# Fitting a minibinder to a VapC toxin

How can one small protein satisfy a surface that is both greasy and charged? This site mixes methionines, leucines and tryptophans with acidic and basic side chains. Covering nonpolar groups releases ordered water, while covering a charge costs energy unless a suitable partner replaces that water.

The target is a VapC family toxin from a type II toxin-antitoxin system of a Spirochaetaceae bacterium, and the binder is a helical protein of 73 residues. All structures and binding outcomes here come from computation, not measurement.

Target sequence: MCVANLEDQRLLLDTHVLLWMLIGSPRMRDSPQRAAIESAAERDALSASAISVWEITAMQHHGVLRFAMPLEQWLEQALDSPGLRMIAIDPQISFAAATLPGDFDGDFADRCIVATARTHNRLLVTADPRIHRYAAHGYLRTIGIGKAER

Starting binder: MSDKSPLDRLYEFSLELGGLYDQVKEKVKEEFGAEDEDVDEVIDQTLIGKLNPEEIREVVEEVKEERRRRKRR

Every substitution is in the binder. Each mutant is built on and compared with the reference, the best design so far, beginning with the starting binder.

## K to F at position 50

What happens when this loop lysine becomes phenylalanine?

Prediction: The mutant is expected to bind far more weakly. The binder's K50 forms salt bridges with the target's E55, D107 and D110, whereas F50 rests against the target's M59. A nonpolar contact seems a poor exchange for a positive charge among clustered carboxylates.

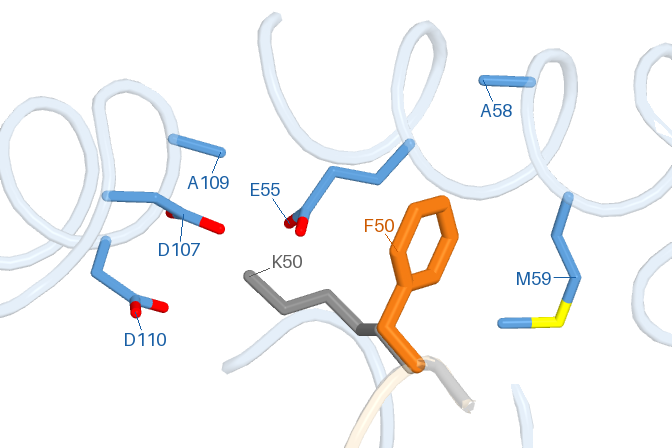
K to F at position 50 near E55, M59, D107 and D110, with the old side chain gray, the new one orange and target residues blue. These views use one predicted model apiece and draw its polar contacts as dashes; only those that persist from model to model count as bonds in the text.

## K to Y at position 50

And if the ring carries a hydroxyl?

Prediction: Tyrosine is expected to reduce affinity. Like phenylalanine, it meets the target's M59 and gives up the salt bridges. The loss is smaller, for reasons the contacts do not settle, but neither neutral ring appears to replace lysine. The reference keeps K50.

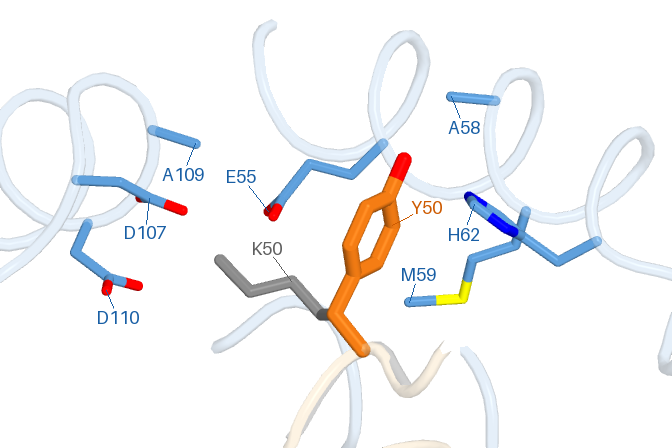
K to Y at position 50, with the target's E55, M59, D107 and D110.

## Y to D at position 21 and K to R at position 50

How does the binder fare with aspartate in helix 2 and arginine in the loop?

Prediction: Much weaker binding is predicted, and the complex cannot be modelled reliably. In the reference, the binder's Y21 lies against the target's I23, S25 and P26, with a backbone hydrogen bond to I23. Aspartate offers little surface for that patch, while arginine preserves the charge of K50 in a bulkier shape. Either could be responsible.

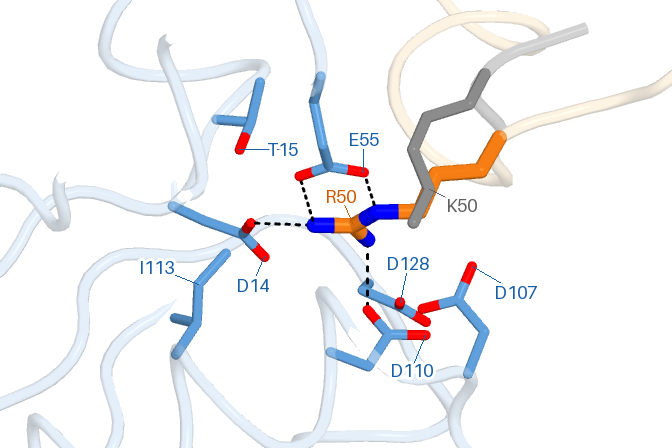
K to R at position 50, with the target's E55, D107 and D110.

## D to S at position 44

What does serine do in place of this helix 3 aspartate?

Prediction: It is expected to reduce affinity. The binder's D44 sits against the target's W20 and R27 and pairs with the arginine's charge. S44 manages a hydrogen bond to R27 but no longer covers either side chain, so it may simply be too short.

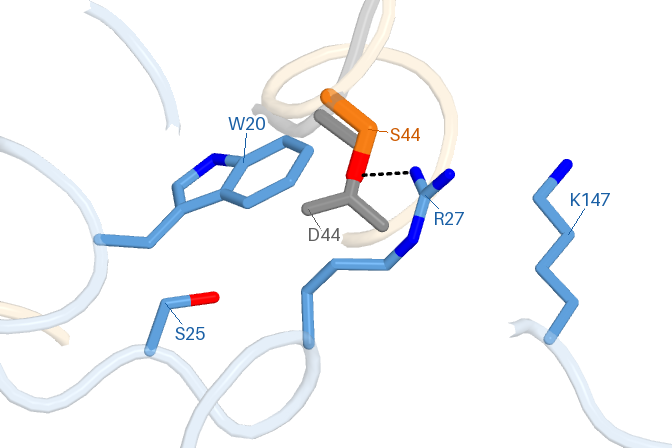
D to S at position 44, beside the target's W20 and R27.

## E to D at position 41

Does shortening another helix 3 acid matter?

Prediction: Affinity is expected to stay about the same. The binder's E41 forms a salt bridge with the target's K147, which D41 hardly reaches. That pairing apparently contributes little, as is common for salt bridges open to water. The reference retains E41.

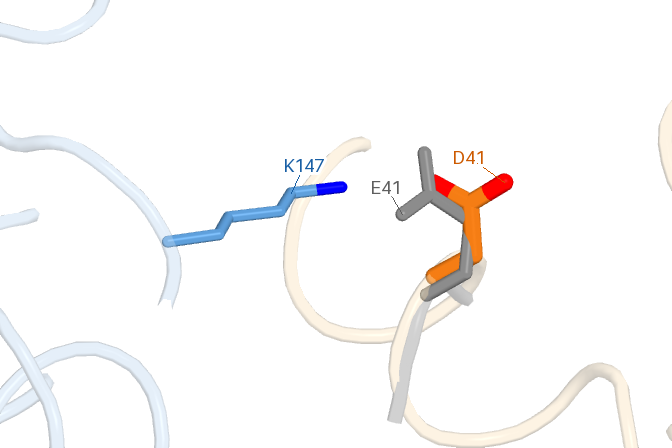
E to D at position 41, with the target's K147.

## L to I at position 20 and D to E at position 44

What follows from two conservative substitutions, in helices 2 and 3?

Prediction: This mutant is predicted to bind more weakly. The binder's I20 keeps leucine's contacts with the target's I23 and W74 and adds M69. Its E44 keeps the target's W20 and R27 and adds a salt bridge to K147. These gains do not explain the loss, which cannot be assigned to either substitution.

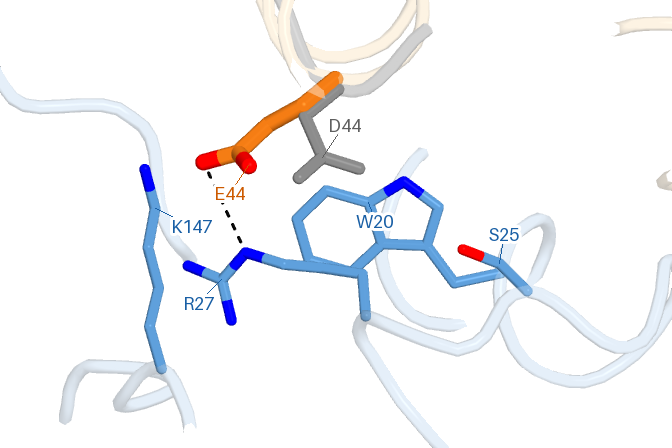
D to E at position 44, among the target's W20, R27 and K147.

## L to I at position 10

What if a leucine in helix 1 becomes its isomer?

Prediction: Little change in affinity is expected. The binder's L10 touches the target's M21 and A78, while I10 touches L22 and S81. One set of contacts seems to stand in for the other, and the reference stays as it is.

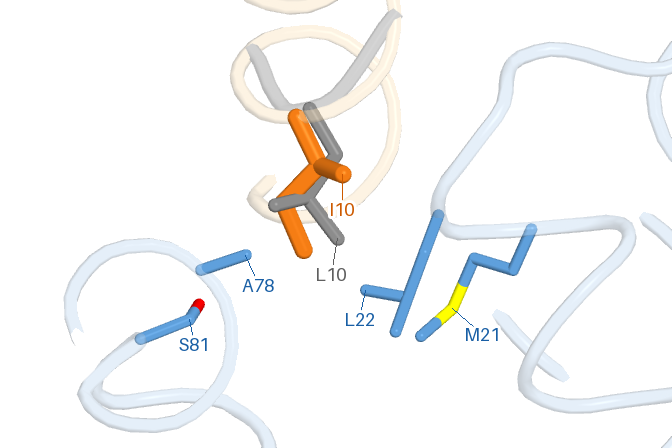
L to I at position 10, with the target's M21, L22, A78 and S81.

## L to V at position 20

How does a smaller branched side chain fare in helix 2?

Prediction: The mutant is predicted to bind about as tightly as the reference. Valine keeps the target's I23 but loses W74. Elsewhere, the binder's S14 gains a hydrogen bond to the backbone of that same I23, and its Y21 and I56 meet the target's G24 and V64, respectively. These adjustments may compensate. L20 is retained.

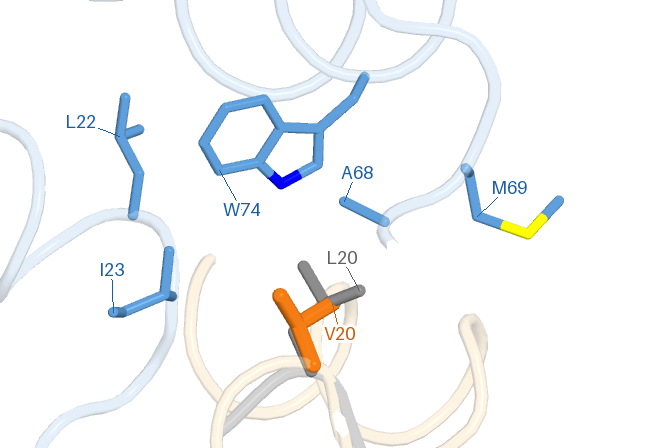
L to V at position 20, near the target's I23 and W74.

## L to Q at position 7 and L to E at position 47

What happens when leucines in helices 1 and 3 turn polar?

Prediction: The pair is expected to reduce affinity sharply, and no dependable binding arrangement emerges. In the reference, the binder's L7 nestles against the target's M21, I37 and E38, and its L47 against L19 and L65. Burying an amide or a carboxylate in these largely nonpolar places is probably costly, though their separate effects are unknown.

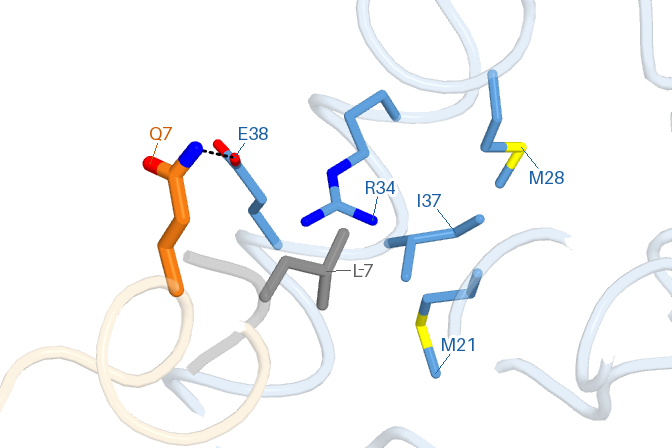
L to Q at position 7, with the target's M21, I37 and E38.

## D to W at position 44 and L to Y at position 51

What do aromatic rings bring to helix 3 and the following loop?

Prediction: Binding is predicted to be far weaker, with the binder's placement left uncertain. The original D44 fits against the target's W20 and R27, while the binder's L51 only grazes V64. Tryptophan might crowd the former site, but the tyrosine could also be at fault.

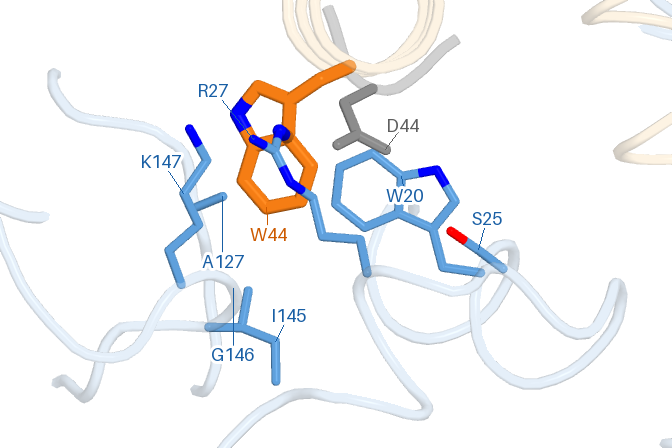
D to W at position 44, alongside the target's W20 and R27.

## P to K at position 6 and Y to S at position 21

How do lysine in helix 1 and serine in helix 2 act together?

Prediction: A large drop in affinity is expected. The binder's K6 reaches the target's P82 and G83, where proline made little contact. But S21 scarcely meets the target's I23, and tyrosine's backbone hydrogen bond and contacts with S25 and P26 vanish. The binder's V24 also leaves the target's F67. Losing the ring is a plausible cause, although position 21 is never changed alone.

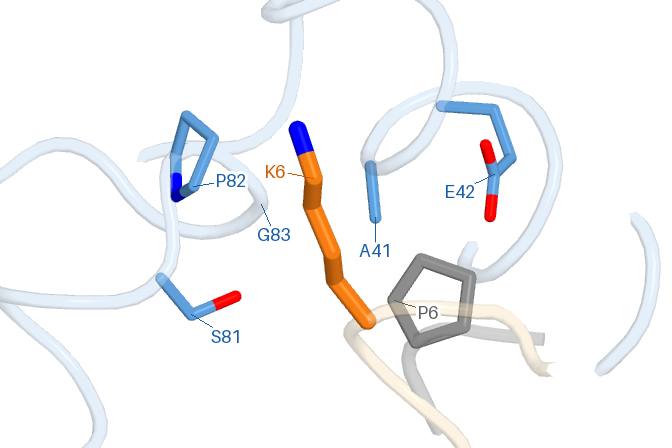
P to K at position 6, near the target's A41, P82 and G83.

## L to W at position 20

What is the effect of the largest side chain at this helix 2 position?

Prediction: The mutant is predicted to bind more weakly. Tryptophan keeps the target's I23 and picks up L22 and P70, but loses W74, while the binder's L10 leaves the target's M21. Valine also loses W74, without an evident penalty, so excess bulk is the likelier explanation.

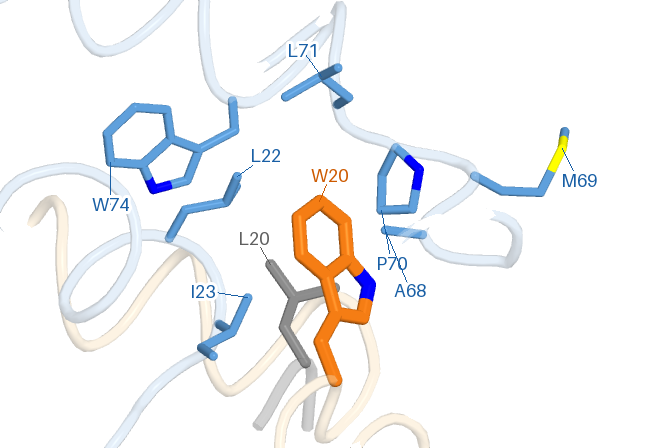
L to W at position 20, with the target's L22, I23, P70 and W74.

## L to M at position 7 and K to H at position 27

What comes of methionine in helix 1 and histidine in helix 2?

Prediction: Together they are expected to enhance affinity. The binder's long, flexible M7 retains the target's M21, I37 and E38 and extends to M28 and R34. Where the binder's K27 only brushes the target's R66, H27 lies against L65 and R66 and hydrogen-bonds to the backbone of G63. Both appear to fit more closely, so neither can take sole credit. This mutant becomes the reference.

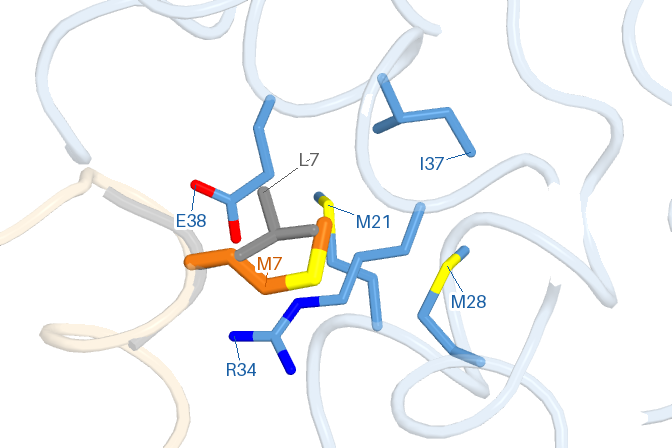
L to M at position 7, among the target's M21, M28, R34, I37 and E38.

## E to I at position 41 and I to F at position 56

What does added nonpolar surface do in helices 3 and 4?

Prediction: Far weaker binding is expected. The binder's I41 trades the salt bridge with the target's K147 for contact with E149, while F56 meets only V64, as isoleucine does. Farther away, the binder's M7 loses the target's M28 and R34. Since D41 gives up the salt bridge at little predicted cost, the trouble may be the lost negative charge or a shift of the whole binder.

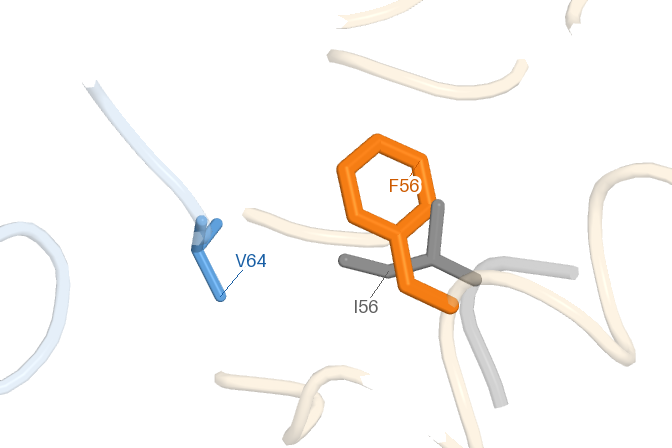
I to F at position 56, next to the target's V64.

## P to I at position 6

What if the proline early in helix 1 becomes isoleucine?

Prediction: The mutant is predicted to bind more tightly. In the reference, the binder's P6 touches the target's A41, and I6 adds E38. The binder's R9 also gains hydrogen bonds to the target's S81 and the backbone of P82. Isoleucine may seat this end of the helix more snugly. It joins M7 and H27 in the new reference.

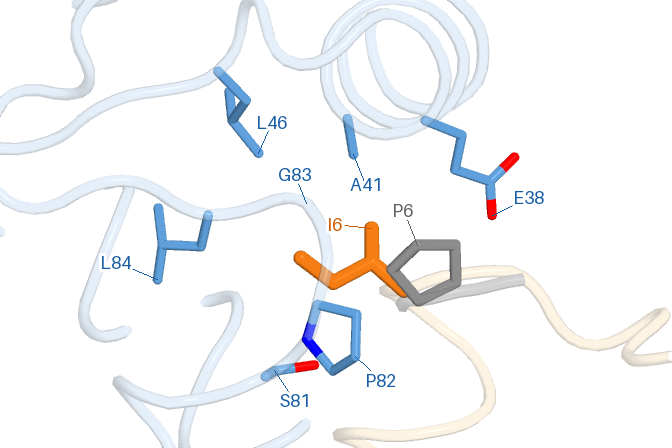
P to I at position 6, with the target's E38, A41, S81 and P82.

## F to N at position 13

How does a small amide compare with a ring in helix 1?

Prediction: Affinity is expected to be essentially unchanged. The binder's F13 covers the target's W74, Q77 and A78, whereas N13 merely skims A78. New contacts from the binder's L47 to the target's M59, and from I48 to D128, may offset the loss. The reference keeps F13.

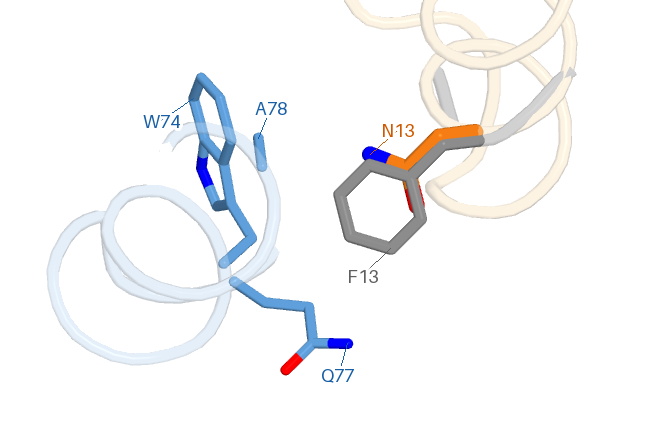
F to N at position 13, near the target's W74, Q77 and A78.

## D to N at position 44

What happens when this helix 3 side chain keeps its shape but loses its charge?

Prediction: Binding is predicted to remain about the same. Like D44 in the current reference, N44 hydrogen-bonds to the target's W20 and lies against W20 and R27, but it lacks the salt bridge. Taken with the serine mutant, this suggests that fit matters more than charge here. D44 stays.

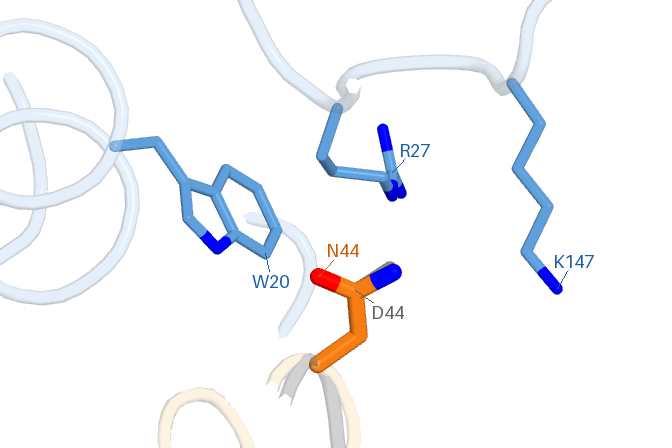
D to N at position 44, with the target's W20 and R27.

## What this target wants from a binder

The best design carries P to I at position 6, L to M at position 7 and K to H at position 27. It is predicted to bind far more tightly than the starting binder, with a confidently modelled interface.

Final binder: MSDKSIMDRLYEFSLELGGLYDQVKEHVKEEFGAEDEDVDEVIDQTLIGKLNPEEIREVVEEVKEERRRRKRR

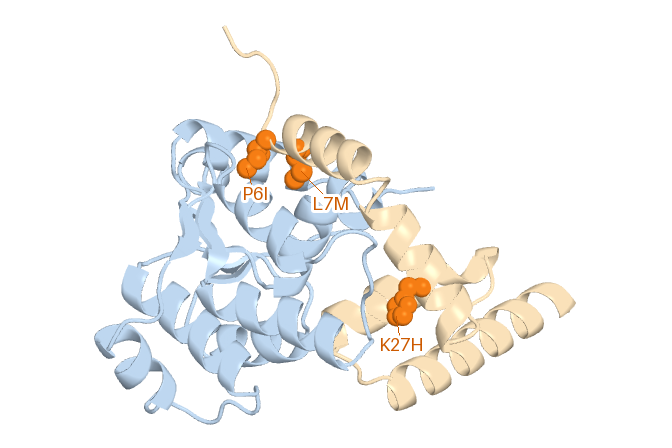
The whole final complex, with the target pale blue, the binder pale orange and the side chains that differ from the start as orange spheres.

The predictions favor lysine at binder position 50, facing the target's acidic E55, D107 and D110, and a compact aspartate or asparagine at 44, against the target's W20 and R27. They favor isoleucine at 6, beside the target's E38 and A41, and the combination of methionine at 7, over the target's M21 patch, with histidine at 27, beside its G63 to R66 loop.

At binder position 20, leucine or valine suits the target's I23. Keeping the binder's Y21 and nonpolar L47 looks prudent, though that evidence comes only from paired substitutions. Positions 10, 13 and 41 tolerate isoleucine, asparagine and aspartate, respectively.

The predictions argue against neutral rings at 50, serine at 44, tryptophan at 20, polar replacements at 7 and 47 together, and isoleucine at 41 combined with phenylalanine at 56. Overall, they favor positive charge at the acidic cluster and side chains sized to their surroundings elsewhere.